A tryptophan, with its broad, flat ring, marks the binding site on this target, a HicB family toxin-antitoxin protein from Microbacteriaceae. The site spans several strands and a neighbouring helix. All structures and binding outcomes here are computed, and none is measured.

Target sequence: MMTFDVVATREGKWWMVTIPALDGLTQARRLSEAGVMAREFIASTLEISVDEVGVHVEVDAVGEVHGIVKTLDAIRAERLRAEALERDATNAASDLAKRLVQQNVPLRDIGTVLGVSHQRAHQLVSR

Starting minibinder, 64 residues: MEIKVESIERNGKRYVRVTVRDPETGKVLRILMLREDAEEIVDLLRNYTGPPEVPRAVRRFLSR

Predicted complex (target, then binder):
Amino acid sequence: MMTFDVVATREGKWWMVTIPALDGLTQARRLSEAGVMAREFIASTLEISVDEVGVHVEVDAVGEVHGIVKTLDAIRAERLRAEALERDATNAASDLAKRLVQQNVPLRDIGTVLGVSHQRAHQLVSR
Amino acid sequence: MEIKVESIERNGKRYVRVTVRDPETGKVLRILMLREDAEEIVDLLRNYTGPPEVPRAVRRFLSR
């Protein structure tokens, strides 16, 4: 399977789809259809079956909004960082909860120390 | 400016393919349109404001 990178740009009521590798242009009414149109362009240009063509559709400009790919990448990176920090905090709370159990502190009181419910304290000790 | 227009049928759909070649630079632009959409797309390309410089030859042709 041959895979092509294509770029979708919003123009009026149309998504204009550029296929740079083939100096190509096609269009779709809905963004969900951009891949199908690009595959048909590539298949007809290279004279191969559409089943042999893959595409990766990127949206980089809509009107005055540019750099969408870069912005989306930055958003994803921030979300991954937040998830890692949440895991780190949970692991630290679990470690503390387990040490408190070793000191024979009741789960109800462990929950109070950690500022969580009795049920959540139970979960943290069981990790 | 050299322009080739073709009708293409694939998978039960009718398309129009336009190939534009600039003889001074040798650059080529290829456009594929569903036949049913061709009139609207040609009108749109006359005012195309997108980032690629590739449609410039098409816009110049359409503005005549």

The binder's third strand runs alongside the target strand bearing Leu25, and its first helix lies over target Trp14. Each variant is compared with the parent, the best design so far, beginning with the starting sequence.

## Met33 to His

What does Met33 to His do on the binder's third strand? It is predicted to weaken binding greatly, and the parent stays. Methionine rests against target Gln27, whereas the histidine variant cannot be placed reliably. A rigid, polar ring may fit poorly where a flexible chain lies.

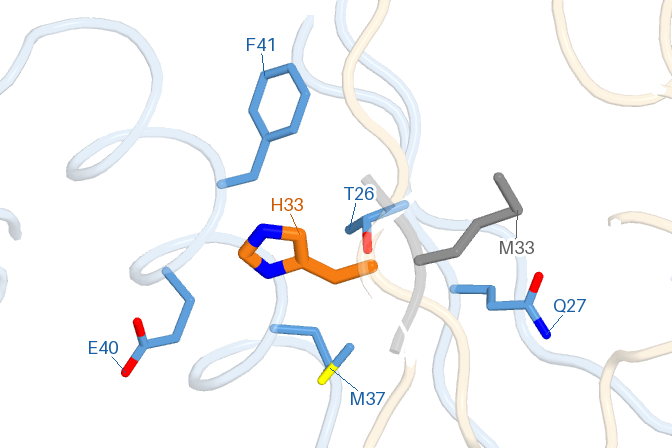
Met33 to His near target Gln27 and Met37, with the old side chain gray, the new one orange and target residues blue. In every panel, a dashed line is a polar contact in that particular model; the text counts only contacts that most of the models share.

## Asn47 to Arg

How does the binder's first helix take Asn47 to Arg? The modelled interaction gets much weaker, so the swap is dropped. Asparagine has no consistent target partner, and the variant has no dependable bound arrangement. The contacts do not explain the loss.

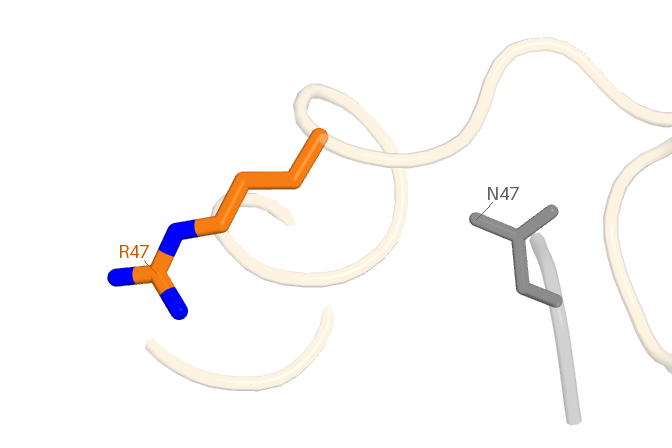
Asn47 to Arg, laid onto the parent's pose, with no target residue close enough to draw.

## Ile31 to Phe, Tyr48 to Phe

What follows from Ile31 to Phe on the third strand, with Tyr48 to Phe on the helix? The pair is predicted to weaken binding and is not kept. Phe31 reaches beyond target Leu25 to Met16, Thr26 and Gln27, but Phe48 loses tyrosine's contact with target Glu11 and Met16. The binder shifts, and its Arg17 and Leu32 give up hydrogen bonds to target Ser44 and Gln27, respectively. Either the added bulk or the missing hydroxyl could be responsible.

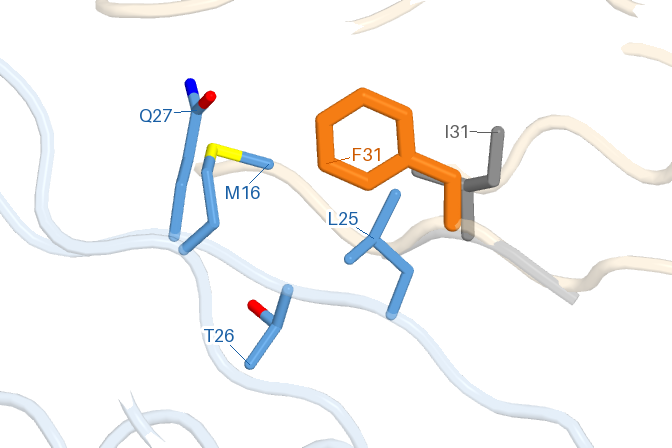
Ile31 to Phe beside target Met16, Leu25, Thr26 and Gln27.

## Asp37 to Tyr, Leu44 to Asp

How does the helix fare with Asp37 to Tyr and Leu44 to Asp? Predicted binding weakens sharply, and the parent stands. Tyr37 keeps the contact with target Trp14 and adds Gln27. Asp44 forms a salt bridge with target Lys13, but abandons leucine's fit against Glu11, Trp14 and Met16. New polar links elsewhere may be poor compensation for uncovering this largely nonpolar patch, though neither swap is tested alone.

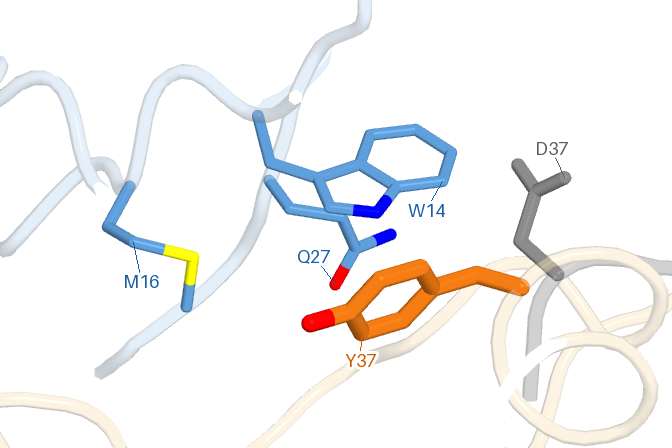
Asp37 to Tyr near target Trp14, Met16 and Gln27.

## Val28 to Leu

Does Val28 to Leu, on the third strand, make a difference? The modelled interaction is about unchanged, and valine stays. Both side chains only graze target Asp23, so the extra carbon probably has little to work with.

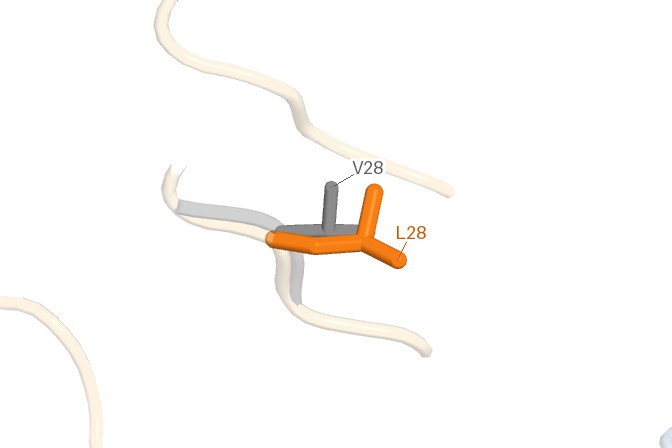
Val28 to Leu, with no target residue near enough to show.

## Leu32 to Tyr, Thr49 to Ile

What comes of Leu32 to Tyr on the strand and Thr49 to Ile on the helix? Together they are predicted to weaken binding greatly, and both are discarded. In the parent, Leu32 hydrogen-bonds through its backbone to target Leu25, Thr26 and Gln27 and nestles against target Glu40 and Phe41. Binder Thr49 hydrogen-bonds to target Glu11. The variant finds no reliable placement: tyrosine may crowd the site, and isoleucine lacks threonine's hydroxyl.

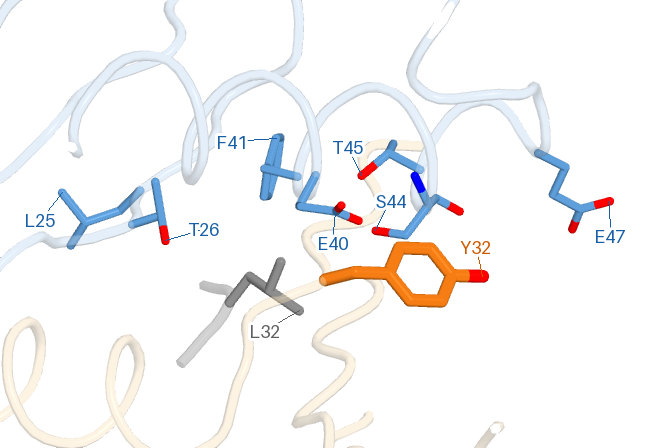
Leu32 to Tyr, laid onto the parent's pose, near target Leu25, Glu40 and Phe41.

## Leu32 to Ile, Glu40 to Asp

What about the conservative binder swaps Leu32 to Ile and Glu40 to Asp? The modelled interaction becomes far weaker, leaving the parent in place. Binder Glu40 normally lies against target Trp14 and forms a salt bridge with Arg29, but the variant's position is too uncertain to read contacts from. Aspartate has less reach, and isoleucine branches closer to the backbone than leucine. Either could upset a close fit.

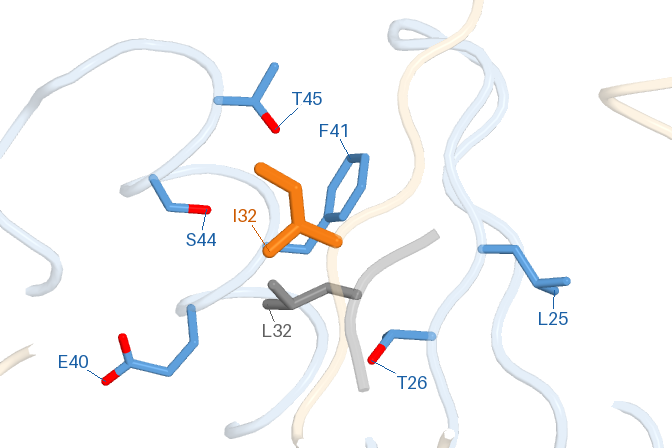
Leu32 to Ile, laid onto the parent's pose, near target Leu25, Glu40 and Phe41.

## Arg10 to Lys, Leu29 to Gln

What is the effect of Arg10 to Lys on the first strand, with Leu29 to Gln on the third? Binding is predicted to weaken, so neither carries forward. Lys10 keeps the salt bridge with target Glu40, but loses arginine's contact with Ala43 and Ser44 and its hydrogen bond to the Ile48 backbone. Gln29 settles against target Asp23, while binder Arg30 loses its bond to the target Leu22 backbone. Arginine's broad tip may offer more than charge, although the second swap clouds the comparison.

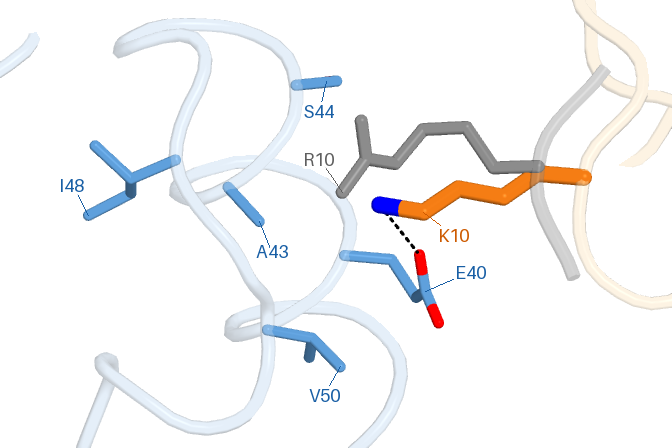
Arg10 to Lys near target Glu40, Ala43, Ser44 and Ile48.

## Leu32 to Lys

What does Leu32 to Lys do by itself? It is predicted to weaken binding greatly, and leucine stays. Lysine keeps the backbone bonds to target Leu25 and Thr26, still touches Phe41 and adds a hydrogen bond to Ser44. However, it loses leucine's contacts with target Gln27 and Glu40, and binder Arg10 loses its salt bridge to that glutamate. A charged tip seems to suit this spot less than a compact nonpolar group.

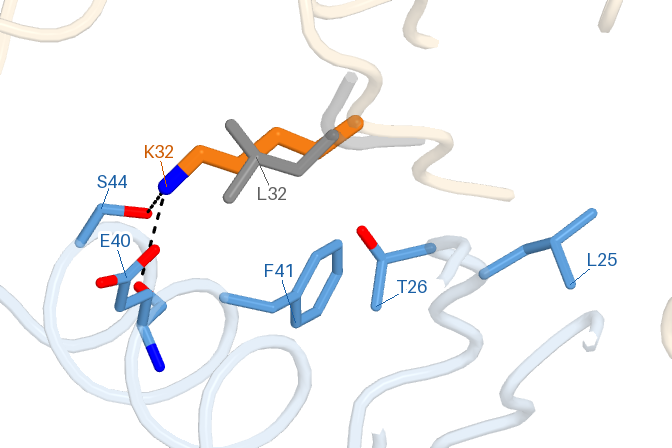
Leu32 to Lys among target Leu25, Thr26, Glu40, Phe41 and Ser44.

## Asn11 to Arg

How does Asn11 to Arg, in the loop after the first strand, fare? The modelled interaction gets stronger, and this variant becomes the parent. Asparagine's hydrogen bond to target Glu40 gives way to a salt bridge, and the longer chain also reaches target Val50. These gains appear to outweigh binder Arg10's lost bond to the target Ile48 backbone.

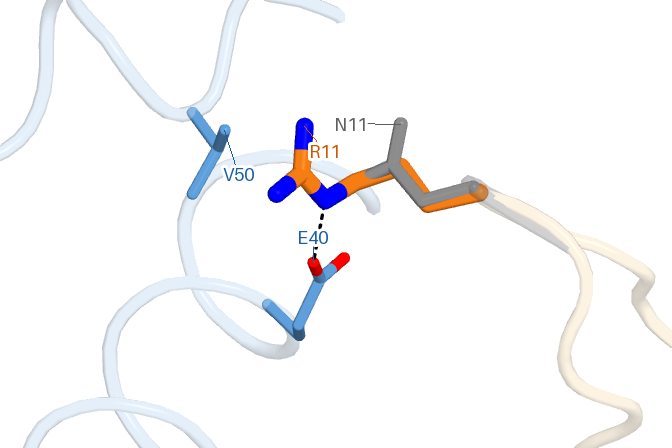
Asn11 to Arg beside target Glu40 and Val50.

## Ile31 to Val, Asn47 to Arg

What happens with Ile31 to Val on the strand and Asn47 to Arg on the helix? The pair is predicted to strengthen binding, and both swaps join Arg11 in the new parent. Valine keeps isoleucine's contact with target Leu25. Arg47 forms a salt bridge with target Glu11 where asparagine had no partner, and binder Tyr48 gains a hydrogen bond to that glutamate. Binder Arg17 lets go of target Ser44, and binder Leu44 of Glu11.

The new polar links are a plausible source of the gain. Yet Arg47 alone greatly weakens predicted binding in the starting design, so its value may depend on Val31, Arg11 or both.

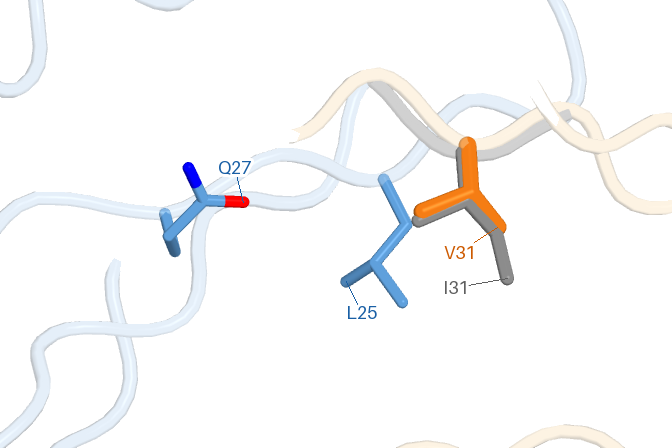
Ile31 to Val near target Leu25 and Gln27.

## Leu34 to Met, Leu44 to Ser

How do Leu34 to Met on the strand and Leu44 to Ser on the helix turn out? The modelled interaction is much weaker, and both leucines remain. In the parent, Leu34 leans on target Met37 and Leu44 on Trp14; the variant cannot be positioned with confidence. Small, polar serine would cover the tryptophan poorly, but methionine may share the blame.

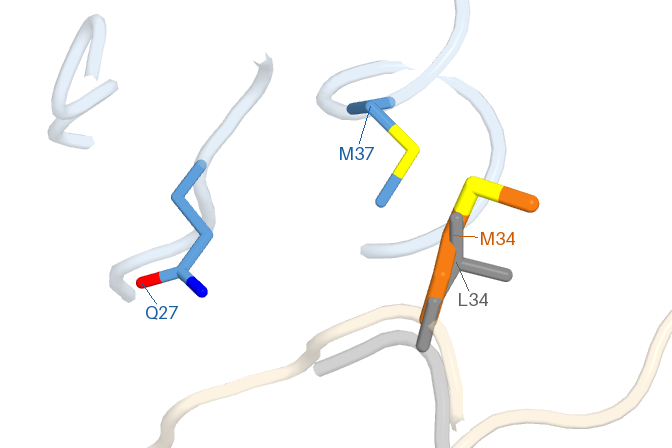
Leu34 to Met near target Gln27 and Met37.

## Arg11 to Glu, Leu45 to Tyr

What results from Arg11 to Glu in the loop and Leu45 to Tyr on the helix? Predicted binding weakens steeply, and the parent is retained. Glu11 on the binder loses arginine's contacts with target Glu40 and Val50, while Tyr45 meets target Leu25 more fully than leucine does. Repulsion between the glutamates is a likely cause, though the tyrosine's share is unknown.

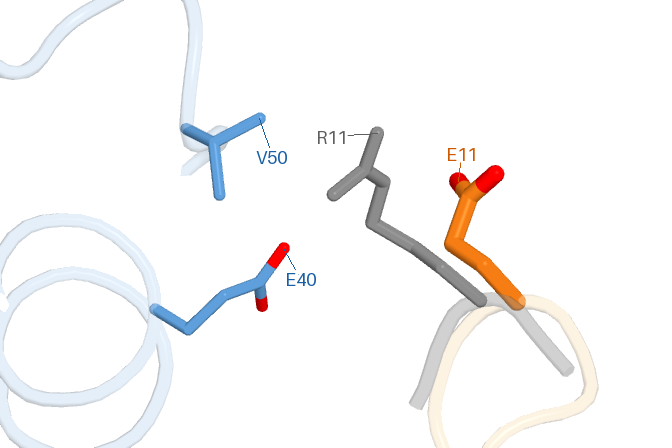
Arg11 to Glu near target Glu40 and Val50.

## Leu32 to Ala, Glu40 to Gln

What do the binder swaps Leu32 to Ala and Glu40 to Gln bring? They are predicted to weaken binding severely and are set aside. No trustworthy complex emerges. Alanine would leave a gap beside target Phe41, and neutral glutamine cannot make the salt bridge that binder Glu40 forms with target Lys13 in this parent. The two effects cannot be separated.

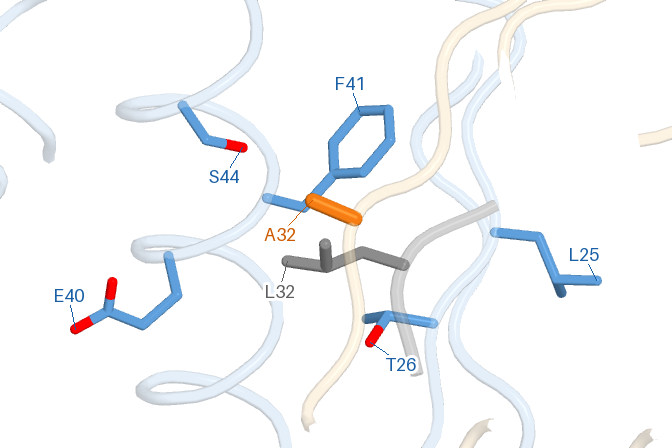
Leu32 to Ala, laid onto the parent's pose, near target Leu25, Glu40 and Phe41.

## Arg10 to Tyr, Val31 to Met

How do the strands respond to Arg10 to Tyr and Val31 to Met? The modelled interaction gets far weaker, so the parent holds. Tyrosine lies against target Glu40, Ala43 and Ser44 but forms no salt bridge, and methionine touches target Leu25 as valine does. Binder Lys13 and Tyr15 now engage target Glu40, while binder Arg47 and Tyr48 lose their bonds to target Glu11. Either swap could drive this apparently costly rearrangement.

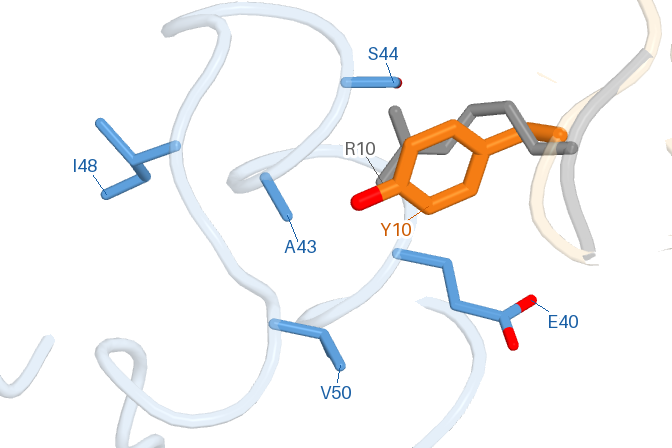
Arg10 to Tyr near target Glu40, Ala43 and Ser44.

## Arg30 to Glu, Val31 to Tyr

What if the third strand takes both Arg30 to Glu and Val31 to Tyr? Binding is predicted to weaken greatly, and neither is adopted. Glu30 preserves the backbone pairing with target Asp23 and Leu25 and the contact with Phe41, but trades a hydrogen bond to the Leu22 backbone for one to Thr45. Tyr31 still touches target Leu25, while binder Met33 leaves target Gln27. A negative charge near Asp23, a bulky ring, or both may be at fault.

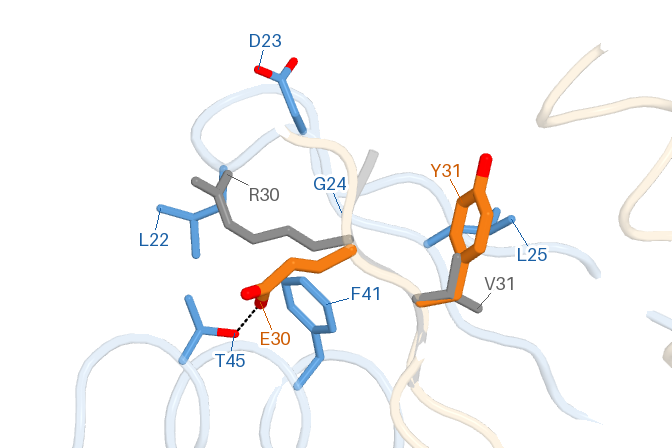
Arg30 to Glu and Val31 to Tyr near target Leu22, Asp23, Leu25, Phe41 and Thr45.

## Leu32 to Lys in the current parent

How does Leu32 to Lys fare alongside Arg11, Val31 and Arg47? The modelled interaction again becomes much weaker, and leucine is kept. As before, lysine holds the strand pairing and bonds to target Ser44 but loses contact with target Glu40, and binder Met33 parts from target Gln27. The repeat suggests that leucine's side chain matters beyond the backbone bonds.

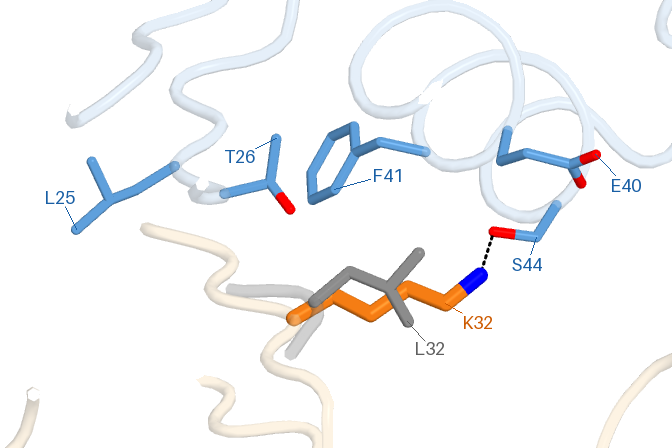
Leu32 to Lys in the updated parent, near target Leu25, Glu40, Phe41 and Ser44.

## What this target wants

The best design carries Asn11 to Arg, Ile31 to Val and Asn47 to Arg. It is predicted to bind far more strongly than the start, with a confidently modelled interface.

Final sequence: MEIKVESIERRGKRYVRVTVRDPETGKVLRVLMLREDAEEIVDLLRRYTGPPEVPRAVRRFLSR

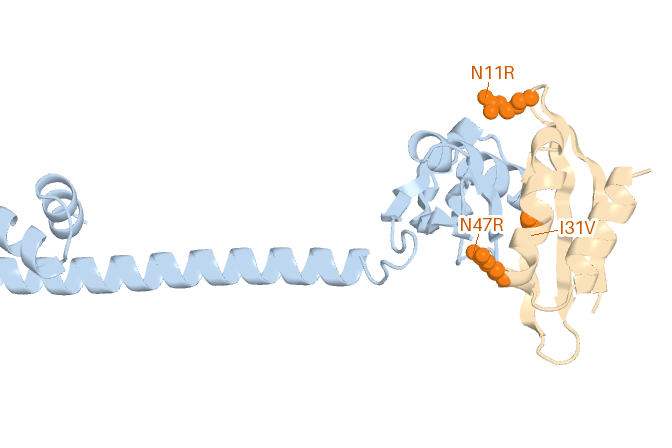
The final complex, with the target pale blue, the binder pale orange and the changed side chains as orange spheres.

The predictions favor a binder strand whose Arg30 and Leu32 pair with the target backbone at Asp23 and Leu25. Along it, they favor leucine at 32 against target Phe41, methionine at 33 against Gln27, a modest nonpolar residue at 31 against Leu25, and leucine at 34 against Met37.

Around this core, they favor arginines at binder positions 10 and 11 facing target Glu40. On the helix, binder Asp37, Glu40, Ile41 and Leu44 cover target Trp14, with the glutamate also pairing with target Lys13. Binder Tyr48 and Arg47 engage target Glu11, though that arginine is favored only in the company of Arg11 and Val31.

The clearest swaps to avoid are lysine at binder position 32 and histidine at 33. On the less certain evidence of paired swaps, the predictions also disfavor acids at 11 or 30, bulky residues at 31, small polar residues at 44, and replacing binder Arg10 or Glu40.